Client: The target is a DNA-binding helix-turn-helix protein from Amygdalobacter nucleatus: MDILQFVDRLNELFRRTQPETELEVERQQAKLPQDKLAKLANISVKTIQQYEQCQKDINQAPVYTLYKLAKVLHCSLEDLIEKVPVVQPGGGK

My starting nanobody is: QVQLQESGGGLVQAGDSLRLSCAASGRIHFINGFGWFRQAPGKEREFVAGISYDGSITHYADFVKGRFTISRDNVKNTVYLQMNSLKPEDTAVYYCAAIRLYYRRGSNWYYIYWGQGTQVTVSS

Here is the predicted structure of the unmutated complex.
């Protein structure tokens, strides 16, 4: 399909330069190191690392955890939710 | 959140031109490309044209046959679809799309943010 051909061309252009998770995106946007975000949100640094490395599924995080992260990062809960599978085998679609 | 608002649709006659606009706002700096899709009544939504975020790549569906041109204004974060030599079969709702790529565990994934659509009607 033409959309898949276009997506393939986009993938060649960008070459895996994207942050892996929405949490990493928002944290980098806020210019916060992981340990600073952890301190401000009162969440362990290990938990932050696990979300950013897809070792834990942030879509299963307690609502209050997402609330604290969103508050510190000045974003919405929706901004932190992963739009694609967190721990799925490869393959587009 | 990414927000897309289309404008520029309308009723025109065969052979006329129209320029569709799509204003993109919100968290768009992670968007990898934009596109236009269309959907006629009773038909599946189909790809029309796409443009990379930096404008370096454009891609068109085969049915376009040089009649449509996609472009974007980096300053205004606006994507355009110039539609020339319109035909009645081009009648559809046209949707702006923002395409975000994800790379997960060695694989590529994508997600599409959709606009609300703008109607284009071409009478003979």
């Amino acid at each position: 399909m033409d959309i898949l051909q276009f997506v393939d061309r986009l993938n060649e252009l960008f070459r895996r330069t994207q942050p892996e998770t929405e949490l990493e995106v928002e944290r980098q946007q806020a210019k916060l190191p992981q340990d600073k975000l952890a301190k401000l949100a009162n969440i362990s640094v290990k938990t932050i690392q696990q979300y950013e490395q897809c070792q834990k599924d942030i879509n299963q995080a307690p609502v209050y955890t997402l609330y604290k992260l969103a508050k510190v990062l000045h974003c919405s809960l929706e901004d932190l939710i992963e739009k694609v599978p967190v721990v799925q085998p490869g393959g587009g679609k | 959140q990414v927000q897309l608002q289309e404008s520029g649709g309308g009723l025109v006659q065969a052979g006329d031109s129209l320029r569709l606009s799509c204003a993109a706002s919100g968290r768009i700096h992670f968007i990898n490309g934009f596109g236009w899709f269309r959907q006629a009544p009773g038909k599946e939504r189909e790809f029309v044209a796409g443009i990379s975020y930096d404008g370096s790549i454009t891609h068109y569906a085969d049915f376009v046959k040089g009649r449509f041109t996609i472009s974007r204004d980096n300053v205004k974060n606006t994507v355009y679809l110039q539609m020339n030599s319109l035909k009645p079969e081009d009648t559809a709702v046209y949707y702006c799309a923002a395409i975000r790529l994800y790379y997960r565990r060695g694989s590529n994934w994508y997600y599409i943010y959709w606009g609300q659509g703008t109607q284009v009607t071409v009478s003979s």

Where does it sit?

Consultant: Mainly along the target's first helix, over hydrophobic Ile3, Leu4, Phe6, Val7, Leu10 and Phe14, reaching the next helix at Glu22 and Glu26 and the tail around Lys83. All structures and binding effects here are computed, not measured. Nanobody numbering is sequential along the chain.

Client: Does G106S+Y110W compromise binding relative to the starting design?

Consultant: No, it is predicted to match it. In CDR3, Trp110 covers target Leu4 and Val7 as tyrosine does, so the larger ring finds no new partner. Ser106 only grazes target Arg16. The starting design remains the parent sequence, the best so far, on which each trial builds.

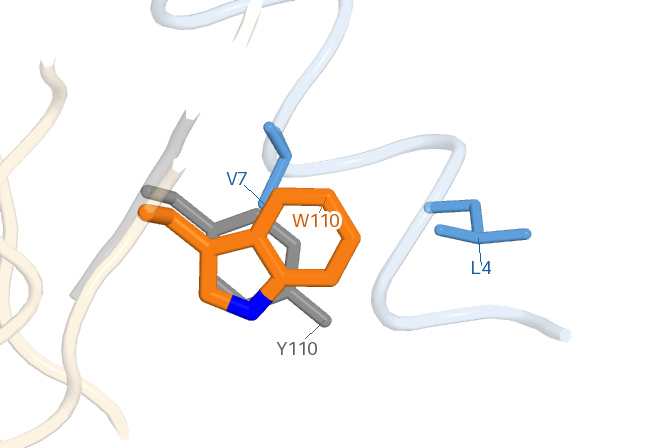
Y110W beside target Leu4 and Val7, with the old side chain gray, the new one orange and target residues blue. Throughout, dashed lines are the polar contacts of just the one model drawn; the description keeps to bonds found in a majority of the models.

Client: Summarise the binding consequence of T58A+R100N.

Consultant: Reduced binding is predicted, with no reliable placement on the target. In the parent sequence, CDR2's Thr58 hydrogen-bonds to target Arg9 through its backbone, and CDR3's Arg100 forms a salt bridge with target Glu22. Alanine keeps that backbone, but asparagine loses the charge, making R100N the likelier cause.

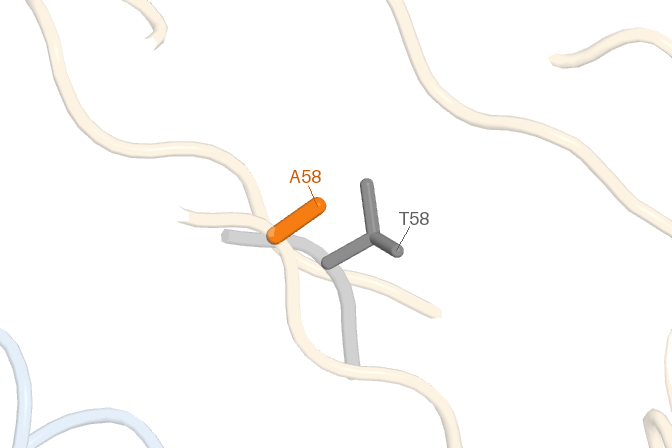
T58A, with no target residue near enough to draw.

Client: With G33A+R100H, is binding tightened or loosened?

Consultant: Loosened, by the look of the prediction, and the pose is again uncertain. CDR1's Gly33 lies just within reach of target Leu10, where a methyl group might crowd. Histidine, shorter than arginine and mostly neutral, is a poor partner for target Glu22. Either swap could be responsible.

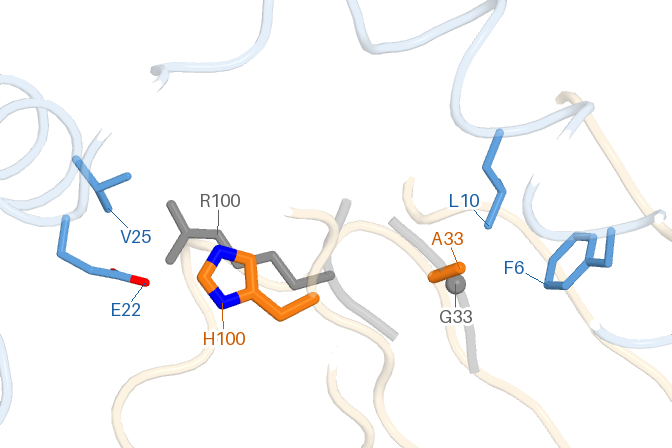
G33A and R100H with target Phe6, Leu10, Glu22 and Val25.

Client: Does R27W+I99F still hold onto the target as well as before?

Consultant: No, it is expected to hold on less well, and has no dependable pose. CDR1's Arg27 pairs with target Glu26 and Asp79, salt bridges that tryptophan cannot make. CDR3's Ile99 nestles against target Phe6 and Leu10, where a ring may be too bulky.

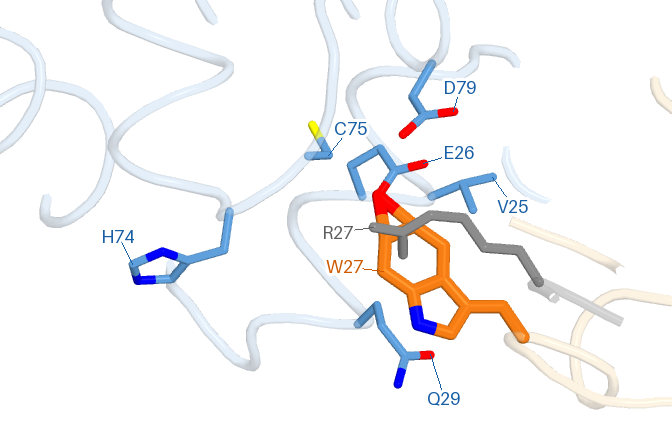
R27W near target Glu26, Gln29 and Asp79.

Client: Does N32Y+N108S make this a better binder?

Consultant: No, it is predicted to be no different. CDR1's Tyr32 keeps asparagine's contact with target Phe14, adds Gln18 and hydrogen-bonds to the Thr17 backbone. But the shorter Ser108 in CDR3 nearly loses target Asn11, and binder Tyr102 lets go of target Glu22. Gains and losses may cancel, so the parent sequence stays.

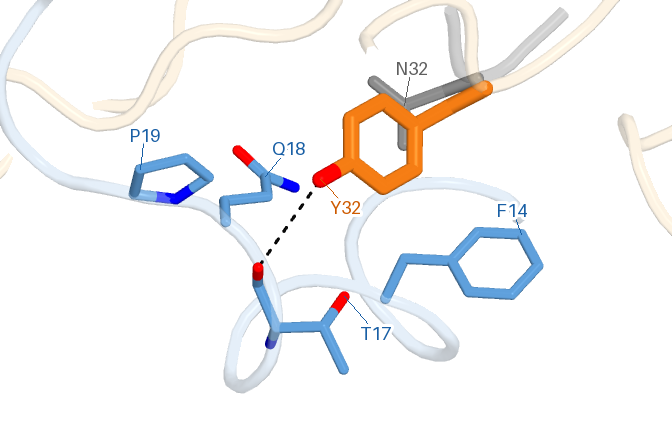
N32Y with target Phe14, Thr17, Gln18 and Pro19.

Client: In which direction does F30Y+Y102E push binding?

Consultant: Downward in the prediction, with no trustworthy pose. In the parent sequence, CDR1's Phe30 rests on target Val25, while CDR3's Tyr102 hydrogen-bonds to target Glu22 and lies against Lys83 and Val84. Glutamate removes that ring and could repel Glu22, though the added hydroxyl at position 30 may also matter.

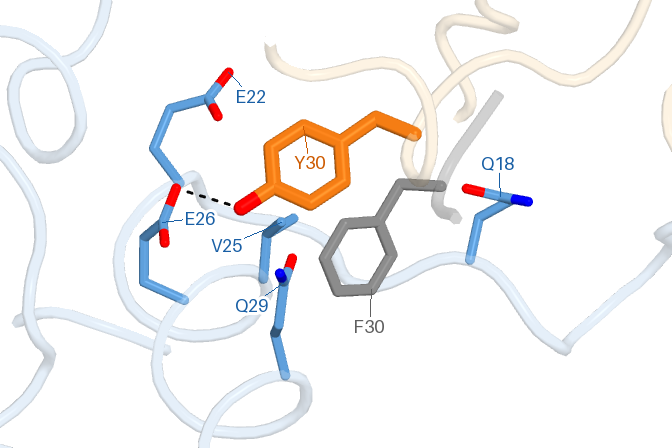
F30Y near target Glu22, Val25 and Glu26.

Client: Does S52T+S107I compromise binding?

Consultant: No, the modelled binding is about level. Threonine's extra methyl turns a glancing CDR2 contact with target Leu10 into proper packing, but binder Thr58 and His59 lose their hydrogen bonds to target Arg9. CDR3's position 107 has no lasting contact either way. Neither swap is kept.

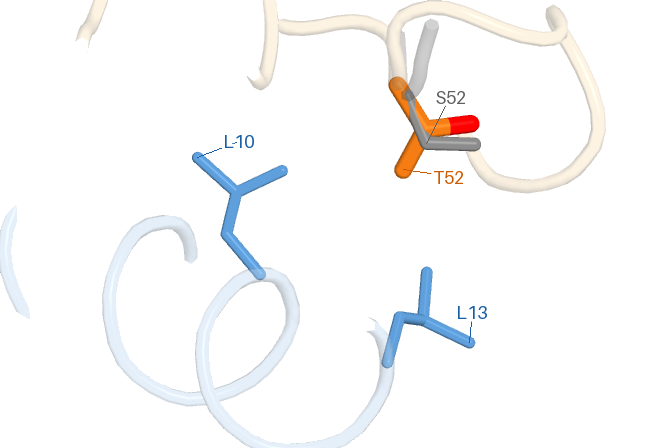
S52T beside target Leu10 and Leu13.

Client: What is the binding consequence of Y103F+Y111D?

Consultant: Enhanced binding is predicted. In CDR3, Tyr103 only brushes target Glu20, whereas Phe103 settles against Phe14, Arg15 and Gln18, perhaps because it has no hydroxyl to bury. Asp111 gives up tyrosine's packing on target Lys83. Binder His29 gains a hydrogen bond to target Glu26, while binder Phe30 and Tyr102 leave Val25 and Glu22 respectively. The credit cannot be divided, and both swaps enter the parent sequence.

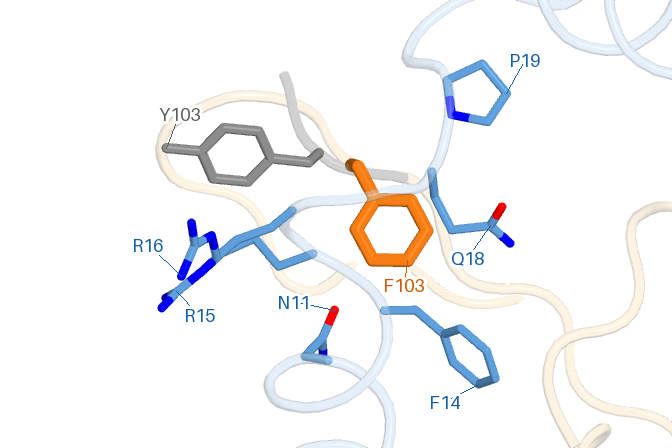
Y103F with target Phe14, Arg15 and Gln18.

Client: Does I99V+Y110F tighten or loosen binding?

Consultant: Seemingly neither, as modelled. The smaller Val99 keeps target Leu10 but no longer reaches Phe6. Phe110 holds target Leu4 and Val7 and adds Gln88, suggesting that tyrosine's hydroxyl is dispensable. The parent sequence is unchanged.

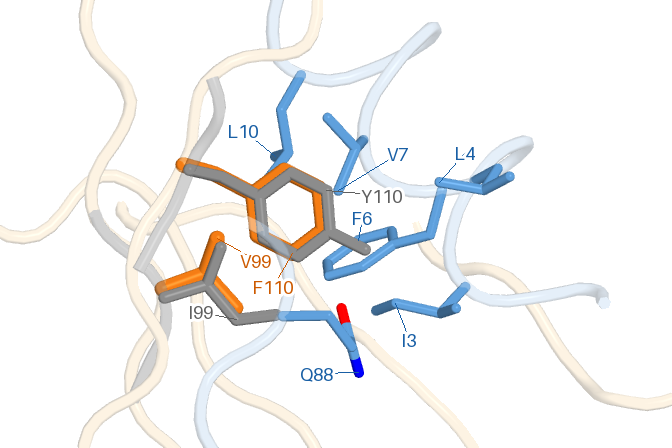
I99V and Y110F with target Leu4, Phe6, Val7, Leu10 and Gln88.

Client: Does F103V+Y110F hold on as well as the parent sequence?

Consultant: Yes, and it is predicted to do even better. Val103 keeps target Arg15 and Gln18 and trades Phe14 for Asn11, while neighbouring binder Arg104 gains packing on target Glu20, Thr21 and Val84. Phe110 still covers target Leu4 and Val7. A compact residue at 103 may let the loop settle, although this trial does not isolate it. Both swaps carry forward.

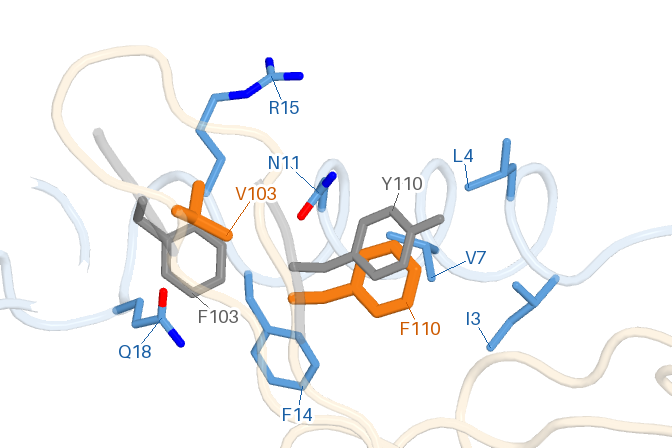
F103V and Y110F with target Leu4, Val7, Asn11, Arg15 and Gln18.

Client: Does L101I+S107M make it a better binder?

Consultant: Yes, by the prediction it does. CDR3's Ile101 keeps leucine's packing on target Leu10 and Asn11 and adds Phe14, though a backbone hydrogen bond to Gln18 goes. Binder Ser52 also reaches Phe14, and binder Arg104 hydrogen-bonds to the target's Pro19 backbone. Met107 loses serine's contact with target Val84, so isoleucine's shape is the more plausible explanation. Both join the parent sequence.

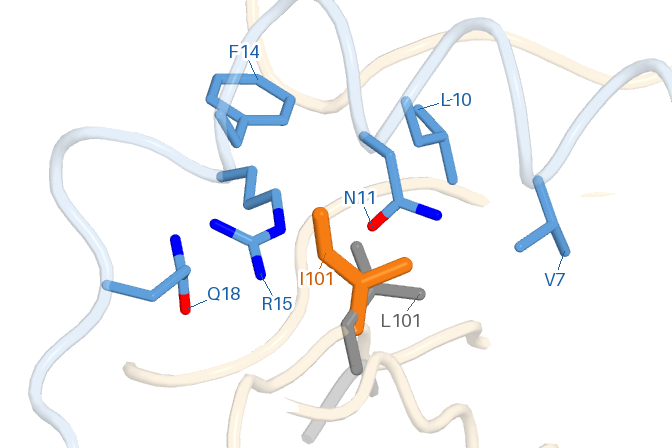
L101I with target Leu10, Asn11, Phe14 and Gln18.

Client: Which way does I31L+V103F push binding?

Consultant: Sharply downward, as computed. CDR1's position 31 makes no stable contact with either side chain. Val103 now rests on target Arg15, while Phe103 spreads over Asn11, Phe14 and Gln18 too. Yet binder Ser52 and Ile101 lose Phe14, and binder Arg104 loses its bond to Pro19. The ring may displace its neighbours.

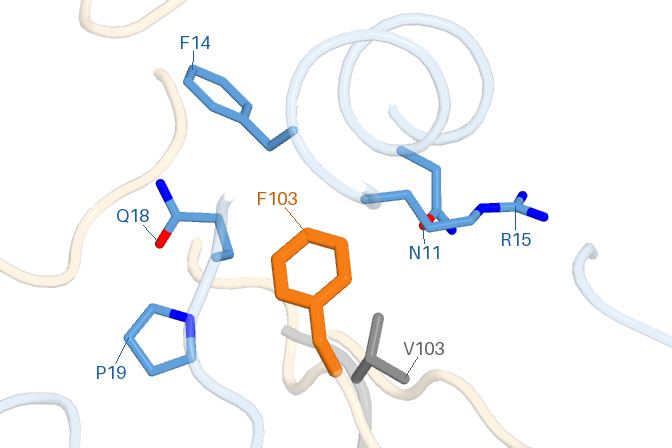
V103F with target Asn11, Phe14, Arg15 and Gln18.

Client: Does V103F+I112T compromise binding?

Consultant: Yes, the predicted loss is large. Phe103 covers the same wider patch, and again binder Ile101 loses target Phe14 and binder Arg104 loses target Pro19. Thr112 in CDR3 gives up only a faint touch on target Ile3. The repeated pattern points toward phenylalanine.

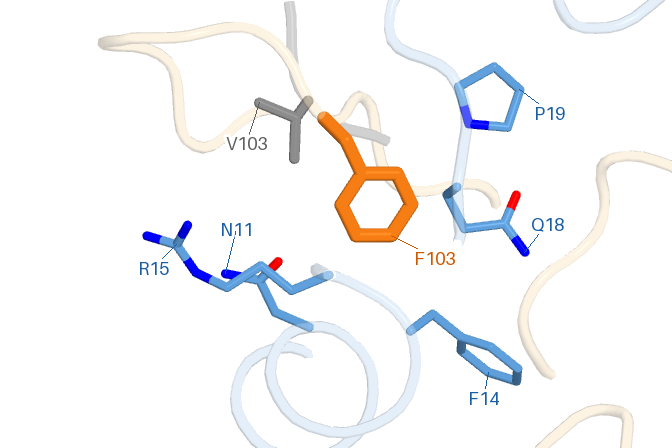
V103F among target Asn11, Phe14, Arg15, Gln18 and Pro19.

Client: Summarise what I101V+D111E does to binding.

Consultant: Essentially unaltered binding is expected. Val101 keeps target Leu10 and Asn11 but falls short of Phe14, so that contact alone seems not to be decisive. In this parent sequence Asp111 forms a salt bridge with target Lys83, which the longer Glu111 preserves. Neither swap is adopted.

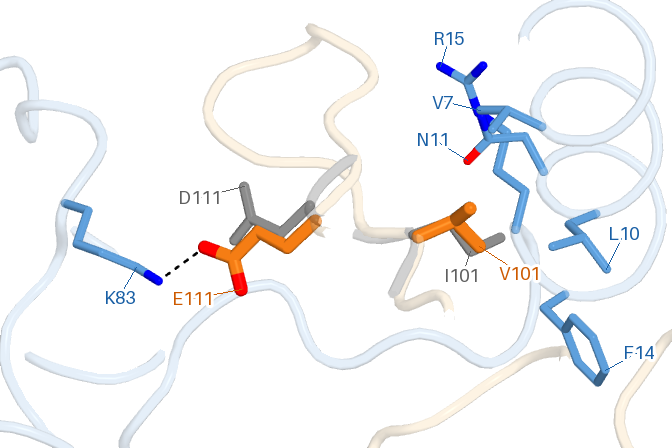
I101V and D111E with target Leu10, Asn11, Phe14 and Lys83.

Client: With I31L+I101L, is binding tightened or loosened?

Consultant: Greatly loosened, going by the model. Leu101 touches target Leu10, Asn11 and Phe14 just as isoleucine does, and Leu31 stays off the target, so their own contacts do not explain it. Elsewhere, binder Ser52 leaves target Phe14, binder Val103 moves from Arg15 to Glu20, and binder Arg105 loses a hydrogen bond to Glu20's backbone. The loops may have shifted.

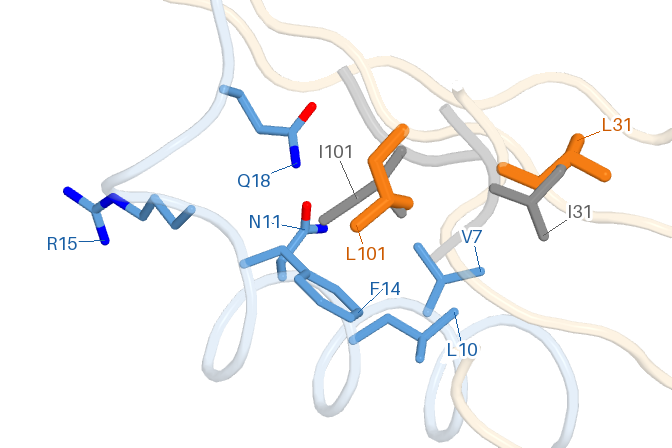
I101L and I31L with target Leu10, Asn11, Phe14 and Arg15.

Client: Does I101L+V103F hold on as well as the parent sequence?

Consultant: No, it is predicted to hold on less well. Leu101 keeps isoleucine's partners, but Phe103 sits on target Glu20 instead of Arg15. Binder Ser52, Arg104 and Arg105 lose their respective contacts with target Phe14, Val84 and Glu20. Isoleucine and valine both branch next to the backbone, which may help shape this stretch of CDR3.

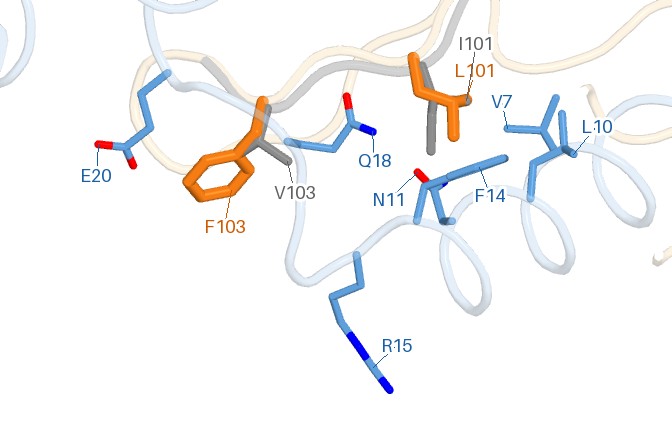
I101L and V103F with target Leu10, Asn11, Phe14 and Glu20.

Client: Which design is best overall?

Consultant: The one carrying L101I+Y103V+S107M+Y110F+Y111D, predicted to bind far better than the start, with a confidently modelled interface: QVQLQESGGGLVQAGDSLRLSCAASGRIHFINGFGWFRQAPGKEREFVAGISYDGSITHYADFVKGRFTISRDNVKNTVYLQMNSLKPEDTAVYYCAAIRIYVRRGMNWFDIYWGQGTQVTVSS

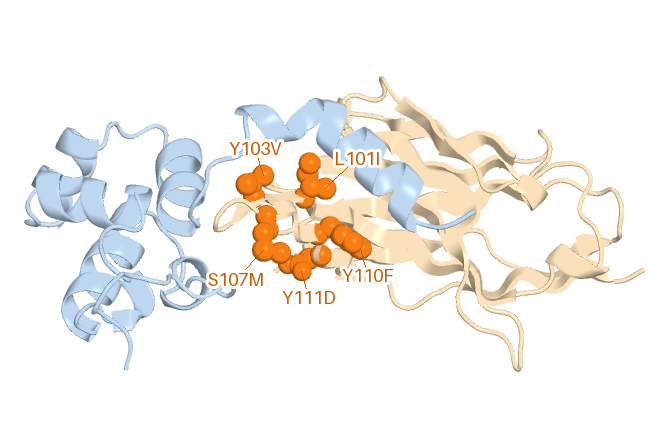
The final complex, with the target pale blue, the binder pale orange and the changed side chains as orange spheres.

Client: What does this target want from a binder?

Consultant: The predictions favor hydrophobic cover along its first helix: binder Phe37 and Phe47 around Ile3, an aromatic ring at 110 on Leu4 and Val7, and isoleucine or valine at 99 and 101 on Leu10. Compact valine is favored at 103, against target Arg15, while binder Thr58 and His59 supply hydrogen bonds to target Arg9.

Around that core they favor complementary charges: binder Arg27 for target Glu26 and Asp79, Arg100 for Glu22, Arg104 and Arg105 for Glu82, and an acidic residue at 111 for Lys83.

Since the swaps come in pairs, the cautions are inferences. The predictions disfavor removing binder Arg27 or Arg100, placing glutamate at 102, and restoring leucine at 101 or phenylalanine at 103. I31L also appears only in designs predicted to bind much worse. A side chain that touches more of the target need not help if its neighbours lose their hold.